Side-chain swaps in a nanobody against a DUF374 protein

The surface this nanobody covers on its target, a DUF374 domain-containing protein from Alphaproteobacteria, takes in one face of a helix, the start of the following strand, a loop rich in aromatic residues and asparagines, and the end of another helix. It offers both side chains to pack against and backbone groups for hydrogen bonding.

Target sequence: MIKKILQHEYVQEFIGWMIAFYIKICFNTSLWYMKNDEEIKKILKKNRRIIVIFWHNRLLMAAYCWNYNKPFKMLISSHRDGRIISNAVAYLGIQTIKGSSNKNKISSAKEILNNLRMHNVIGITPDGPRGPKEKIKDGIISLLKKTNATIIPLSYSAKFKFRFNSWDKFIFVTPFNKFVAVWGNAIEYNKRKKIEENLNIIQNELNRVTKLSENLSK

Starting nanobody: EVQLVESGGGLVQAGGSLRLFCAASGFIIFMYNMAWLRQAPGKRREWVAHIRGLGGGNYADSVKDRFTISRDNAKNTVSLQMNSLKPEDTAIYFCAASKKYYSYDPSYYDHWGQGTQVTVSS

Computed backbone of the complex, before any changes:
Amino acid sequence: MIKKILQHEYVQEFIGWMIAFYIKICFNTSLWYMKNDEEIKKILKKNRRIIVIFWHNRLLMAAYCWNYNKPFKMLISSHRDGRIISNAVAYLGIQTIKGSSNKNKISSAKEILNNLRMHNVIGITPDGPRGPKEKIKDGIISLLKKTNATIIPLSYSAKFKFRFNSWDKFIFVTPFNKFVAVWGNAIEYNKRKKIEENLNIIQNELNRVTKLSENLSK
Amino acid sequence: EVQLVESGGGLVQAGGSLRLFCAASGFIIFMYNMAWLRQAPGKRREWVAHIRGLGGGNYADSVKDRFTISRDNAKNTVSLQMNSLKPEDTAIYFCAASKKYYSYDPSYYDHWGQGTQVTVSS
């Protein structure tokens, strides 16, 4: 029983390492273009609390979109799949925040707020972990209200890609490629607007930069 | 045996130019994020520039448009072209490498050179 648990942890670490190695090859053999990154640079100078959002299907290369002088951490599920992703991004040098699944949802919000107070930038997939694909969940509004953070959308695409047959249609990429990452405009929670209007503004901006990244990576 | 060896430092008049070189041995820089940092007397070590992948360099505001970082994966070297030098550029310049994403925090670098002195006189 104990040996089984240890073997599962080592398997997860090895798979994480393999994924990170593949990601590094893809990045280091490819052309990489950043669009509208003056927006994220501008916000970083203002010393604001910042949440980066990107679709769950863009997780593979998301770490390489971060190229700025502030610590960046990703919110990762505490389930088995989250440990594999956490190991992979750790080998790339990205720290993680463990998401509470069922037992203590208050601890995830507190940990996010504490990291934002320490000026760590937090990356979140607003449609994960279970979808639906590319639809922002209401929880992001509650988080924005509690943290008073600025949201900035991020998306990327590649010339050579294919989609897994999964709920998120996860994007897998190849080495020797062309990547385009697009930063969206910063969004603040607007108290004068309904929750649905705030969600639509965020949804539309993340969709806009996603489509733009797809068009520019062709 | 992993080593980074800087060269090309020296004394130069303000407005002049220097080119620093960093040769890596014992590892291949292809998969690494490569950087230059500097430390002026009495100051903390500060990030100057870095380069990762096939893209161009990123630069500190104080050196942008004057300095150019480049890499040669075939020769396993990194260089820093420094133009329009100012007395405030006087420092020891260090080459550094990281397997992870880079940070401006020196603790994130896996390999360091010994440094090369650059002195800019008025």

All structures and outcomes here are in silico predictions, not measurements. Numbering is sequential along each chain and follows no antibody scheme. Each variant is built on the current lead, initially the starting nanobody, and compared with it.

The first variant pairs R52Y in CDR2 with Y101F in CDR3, and its predicted interface is far worse than that of the current lead. Before the swaps, binder Arg52 lies against target Phe27, Tyr64 and Asn67 and hydrogen-bonds to the backbone of Tyr64 and Trp66, while binder Tyr101 shares a backbone hydrogen bond with target Leu92. The variant has no reliable pose. A rigid tyrosine may be unable to reproduce arginine's bonds, but either swap could be responsible.

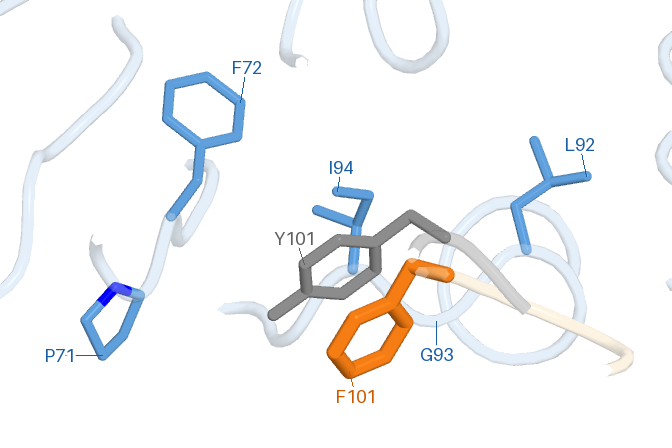
Y101F, laid onto the earlier pose near target Phe72, Leu92 and Ile94, with the old side chain gray, the new one orange and target residues blue. Throughout, dashed lines are the polar contacts of just the one model drawn; the description keeps to bonds found in a majority of the models.

Against the target, the form with H50M and K100E is predicted to perform far worse than the current lead. Binder His50 normally hydrogen-bonds to target Asn67, and binder Lys100 rests on target Leu92 and Gly93. Methionine gives up the polar ring, while glutamate shortens the side chain and reverses its charge. The variant cannot be placed with confidence, so its new contacts are unknown.

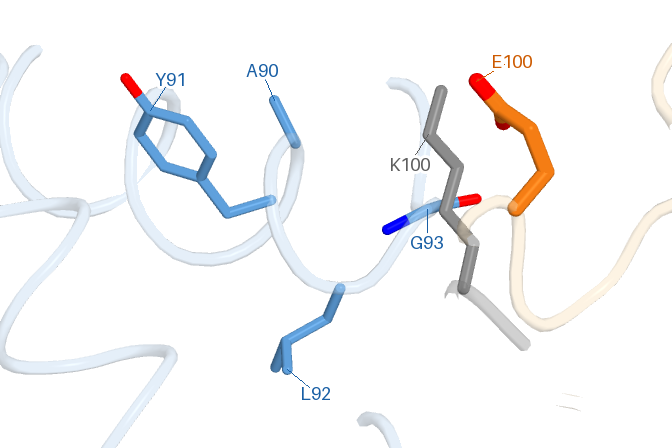
K100E beside target Ala90, Tyr91, Leu92 and Gly93.

Carrying M31F and K100E, the binder is severely impaired in predicted binding. In the current lead, Met31 of CDR1 fits against target Phe21, Lys24, Ile25 and Asn28, a helix face that a flexible side chain can follow. Again no dependable pose emerges. Suspicion falls on K100E, which this variant shares with the previous one, although it is not tested alone.

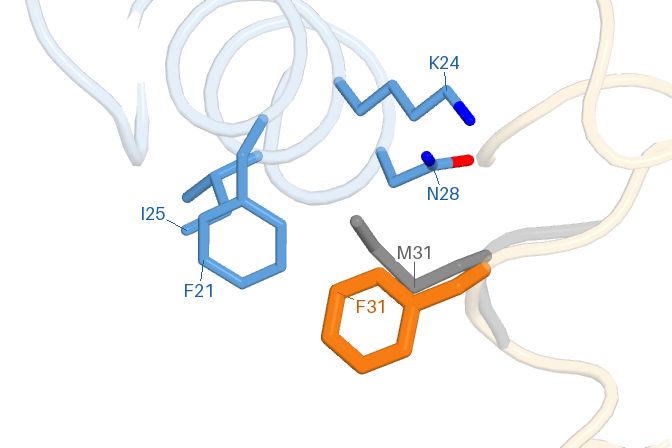
M31F beside target Phe21, Lys24, Ile25 and Asn28.

For the variant with R52I and Y104F, the computed affinity improves. Binder Ile52 gives up arginine's hydrogen bonds and makes nonpolar contact with target Phe27 and Trp32. Binder Phe104 loses tyrosine's bond to the backbone of target Asn69, but still lies against Tyr68 and Asn69 and now reaches Asn67. Elsewhere, the backbones of binder Phe30 and Leu54 gain hydrogen bonds to target Asn28 and Ser30, respectively. These gains may outweigh the lost bonds. Both swaps are carried forward.

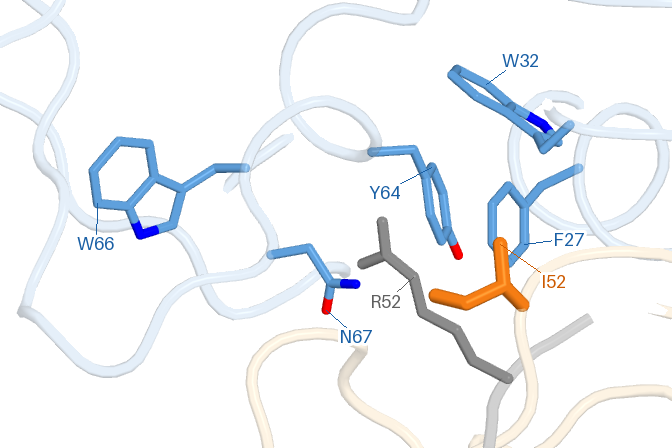
R52I among target Phe27, Trp32, Tyr64, Trp66 and Asn67.

With the current lead as the baseline, K99D with Y101S raises predicted affinity. Binder position 99 bonds to target Lys24 through its backbone both before and after. Binder Tyr101, which in this lead touches target Phe27 and Tyr64, becomes a serine that sits against Tyr64 and Leu92, keeps the backbone pairing with Leu92 and adds a side-chain bond to that backbone. Neighboring binder Tyr102 gains contact with target Phe27, Tyr64 and Asn67, perhaps because the small serine leaves it room. This variant becomes the current lead.

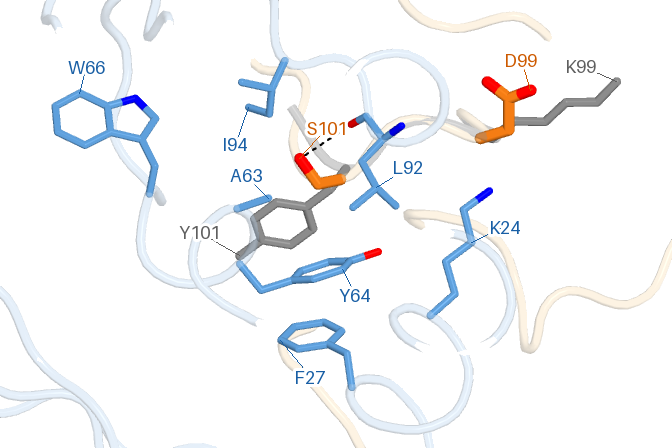
Y101S and K99D, with target residues including Lys24, Phe27, Tyr64 and Leu92.

With F30Q and Y102L, the modelled interface is far poorer than that of the current lead. Binder Phe30 ordinarily covers target Asn28 and Thr29, and binder Tyr102 nestles among target Phe27, Tyr64, Trp66 and Asn67. No trustworthy pose is found for the variant. Removing both rings plausibly costs broad packing surfaces that glutamine and leucine cannot supply.

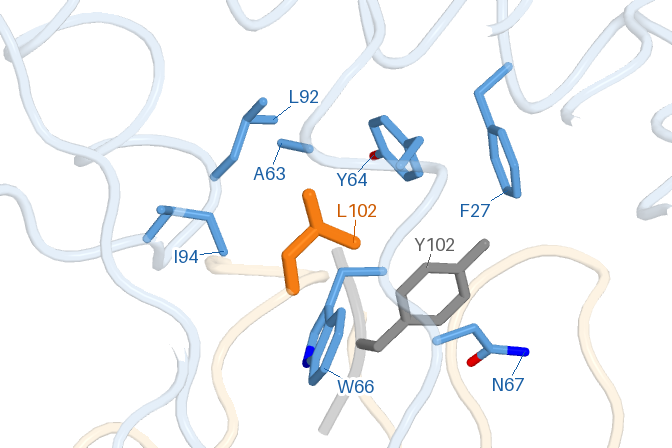
Y102L, with target residues including Phe27, Tyr64, Trp66 and Asn67.

The form with L54H and K100H is expected to perform far worse against the target than the current lead. Like the leucine it replaces, binder His54 touches target Thr29 and Ser30 and pairs with the backbone of Ser30. Binder His100 likewise keeps lysine's contacts with target Leu92 and Gly93. The contacts do not explain this large loss.

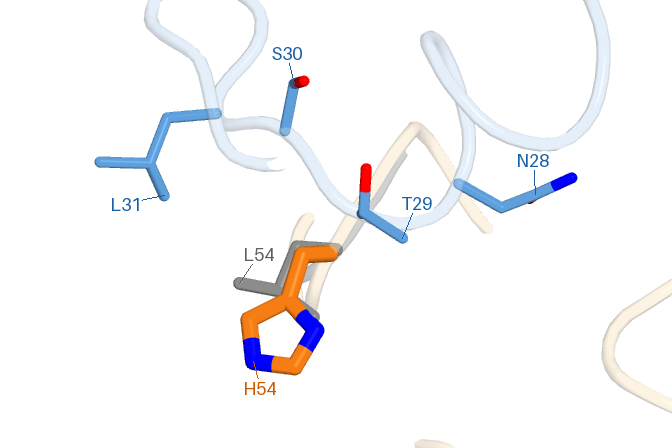
L54H beside target Asn28, Thr29, Ser30 and Leu31.

Carrying N58H and F104Y, the binder is impaired in predicted binding. Binder Asn58 both touches and hydrogen-bonds to target Asn67, whereas His58 only grazes it, suggesting that the amide is the better-shaped partner. Binder Tyr104 keeps the same target neighbors as phenylalanine. Packing also loosens elsewhere, as binder Ser101 loses its packing against target Leu92 and binder Tyr102 leaves target Phe27 and Tyr64.

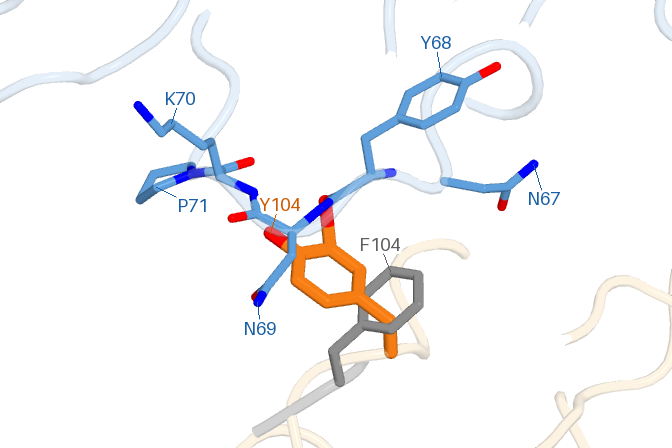
F104Y along the target loop from Asn67 to Pro71.

For the variant with G53A and N58F, predicted affinity declines steeply. Binder Gly53 only brushes target Phe27, Asn28 and Ser30, but glycine can adopt backbone angles that alanine disfavors. At binder position 58, a phenylalanine side chain cannot hydrogen-bond to target Asn67. Either effect could matter, and the variant's pose is too uncertain to distinguish them.

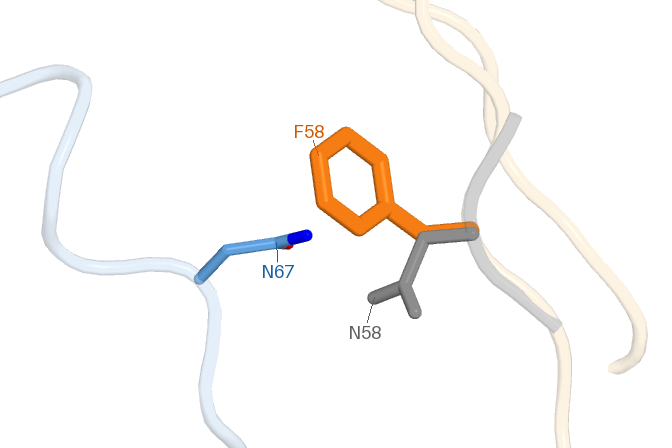
N58F near target Asn67, with the variant laid onto the earlier pose.

Relative to the current lead, M31F with H50M lowers computed affinity. Binder Met31 spans target Phe21, Lys24 and Ile25, but Phe31 reaches only Phe21, so the larger side chain covers less of the helix. Binder Met50 loses histidine's hydrogen bond and scarcely meets target Asn67. Each swap accompanies a larger loss when paired with K100E, which adds to the suspicion of glutamate, although those variants come from a different lead.

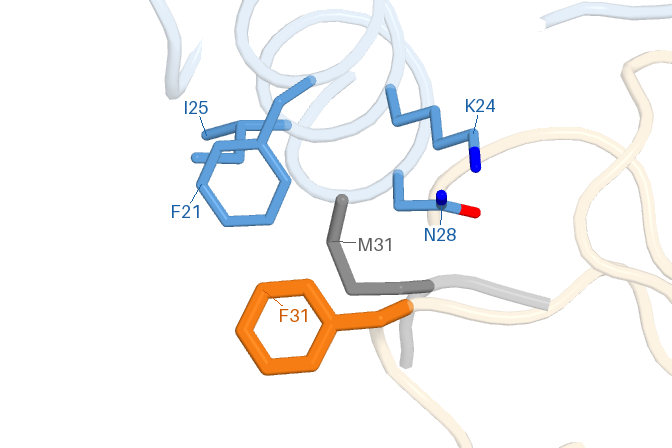
M31F against the target helix bearing Phe21, Lys24, Ile25 and Asn28.

The predicted interface for L54F with Y102N is much worse than that of the current lead. Binder Phe54 extends to target Leu31 but loses the backbone pairing with Ser30. Binder Asn102 trades tyrosine's aromatic packing for a hydrogen bond to the backbone of target Tyr68. Other contacts shift too: binder Asp99 gains a salt bridge with target Lys24, while binder Phe30 and Asn58 lose their bonds to target Asn28 and Asn67. The new polar contacts apparently cannot make up for the losses.

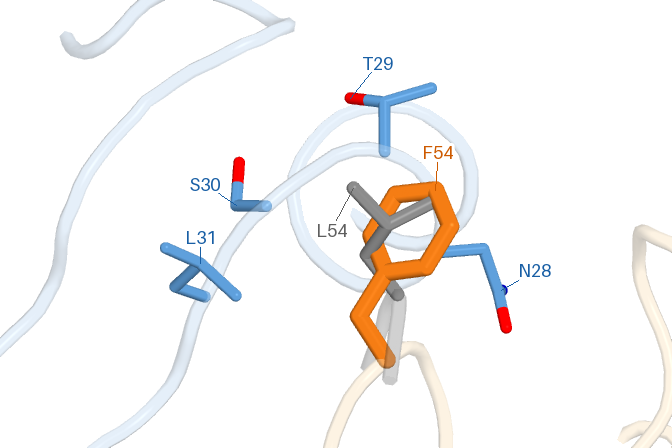
L54F beside target Asn28, Thr29, Ser30 and Leu31.

Against the target, the form with K100R and F104Y is predicted to perform worse than the current lead. Binder Arg100 keeps the positive charge and the contacts with target Leu92 and Gly93. Binder Tyr104 stays on target Tyr68 and Asn69 but leaves Asn67, which also loses its hydrogen bonds from binder His50 and Asn58. A weaker hold on that asparagine is a plausible cause, even though both swaps look conservative.

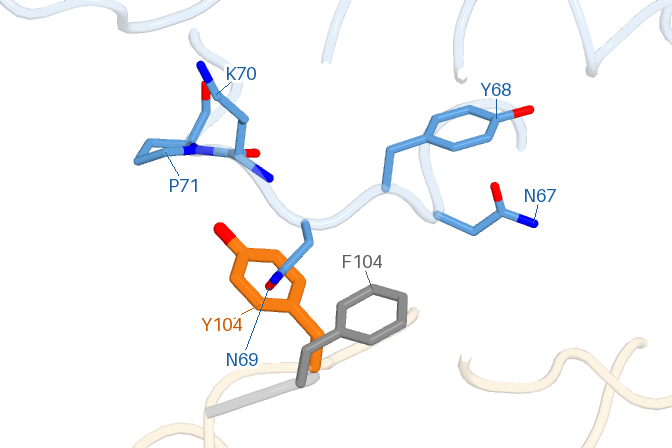
F104Y beside target Asn67, Tyr68, Asn69, Lys70 and Pro71.

Carrying I52R and D99K, which restore two starting residues, the binder is improved in predicted binding. Binder Arg52 gives up isoleucine's contact with target Trp32, but lies along Phe27, Tyr64 and Asn67 and bonds to the backbone of Tyr64. Binder Lys99 retains the backbone bond to target Lys24. Nearby, binder Ser101 reaches target Ala63, and binder Tyr102 gains contact with target Ile94 and a bond to the backbone of Phe72. Hydrogen bonds to target Asn28 and Ser30 are lost, yet this variant becomes the current lead. A swap that arrives in a successful pair is thus not necessarily the reason for its success.

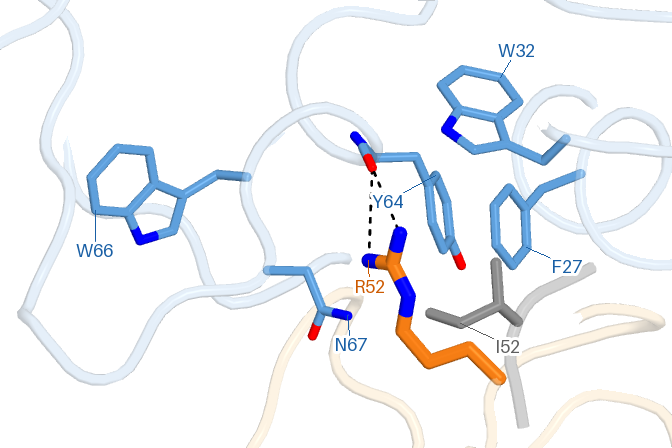
I52R among target Phe27, Trp32, Tyr64, Trp66 and Asn67.

For the variant with F30L and R52V, modelled affinity falls sharply. The swaps remove the binder ring that covers target Asn28 and Thr29 and the arginine that bonds to target Tyr64, and no convincing pose remains. Since isoleucine serves at position 52 in earlier leads, losing arginine is an incomplete explanation. Valine may be too short, or Phe30 may be hard to replace.

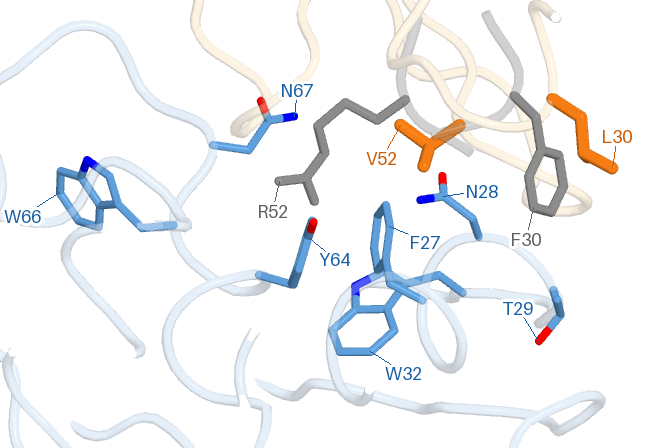
R52V and F30L, with target residues including Phe27, Asn28, Thr29 and Tyr64.

With the current lead as the baseline, K100D with S101Y greatly lowers predicted affinity. Binder Asp100 still touches target Leu92 and Gly93. Binder Tyr101 keeps the backbone pairing with target Leu92 and spreads over Tyr64, Trp66, Gly93 and Ile94, but serine's extra hydrogen bond is gone, and binder Tyr102 loses target Phe72 and Ile94. The large ring may crowd its neighbor, and a negative charge at position 100 may again contribute.

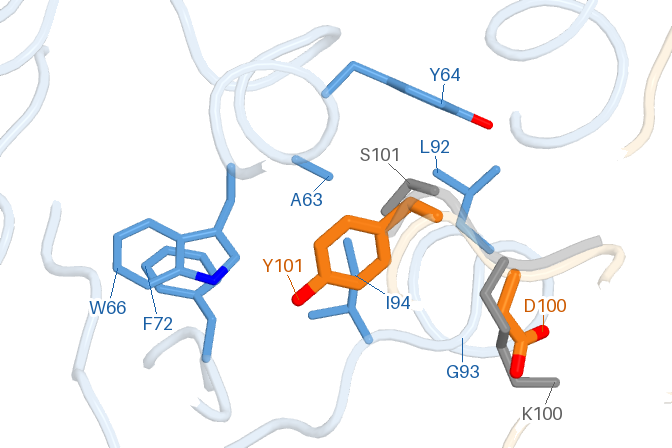
S101Y and K100D, with target residues including Tyr64, Phe72, Leu92 and Ile94.

With G53S and Y102Q, the computed interface is far worse than that of the current lead. The nanobody adopts a different pose. Where binder Gly53 skims target Phe27 and Asn28, Ser53 bonds to target Lys24 and the backbone of Tyr91. Binder Gln102 bonds through its backbone to target Gln95, abandoning tyrosine's contacts with Trp66, Phe72 and Ile94. These new bonds belong to another arrangement and cannot be read as additions to the old interface.

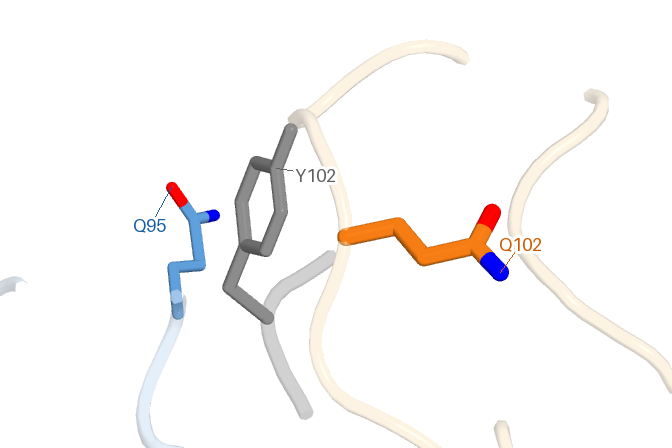
Y102Q near target Gln95, with the old binder laid onto the new pose.

The best design overall is the lead produced by I52R and D99K: EVQLVESGGGLVQAGGSLRLFCAASGFIIFMYNMAWLRQAPGKRREWVAHIRGLGGGNYADSVKDRFTISRDNAKNTVSLQMNSLKPEDTAIYFCAASKKSYSFDPSYYDHWGQGTQVTVSS

It differs from the start only by Y101S and Y104F, yet its predicted binding is far better and its interface is modelled with confidence.

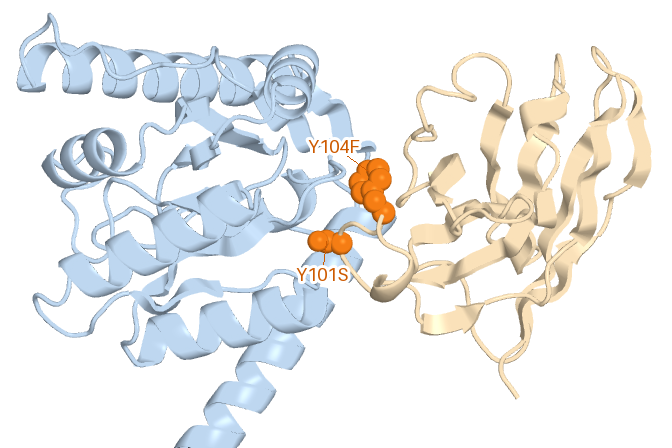
The whole final complex, with the target pale blue, the binder pale orange and the side chains that differ from the start as orange spheres.

Against this target, the predictions favor a CDR3 with a small polar residue beside an aromatic one. Binder Ser101 bonds to the backbone of target Leu92, while binder Tyr102 lies against target Trp66 and Ile94 and bonds to the backbone of Phe72. Binder Phe104 covers the target loop from Asn67 to Asn69, and binder His50 and Asn58 give target Asn67 its polar partners. Binder position 52 favors arginine against target Phe27 and Tyr64, though isoleucine is workable. Hydrophobic binder residues Phe30, Met31 and Leu54 cover the helix face and its end, and binder Lys100 rests on target Leu92 and Gly93. Binder position 99 acts through its backbone and accepts either charge.

The predictions disfavor variants that replace binder Lys100, particularly those with an acid or histidine there, as well as those that remove the rings at 30 or 102, put rings at 31 or 54, enlarge Gly53 or give up the hydrogen bonds to target Asn67. Because the swaps come in pairs, each of these preferences is an inference, firmest where several different variants point the same way.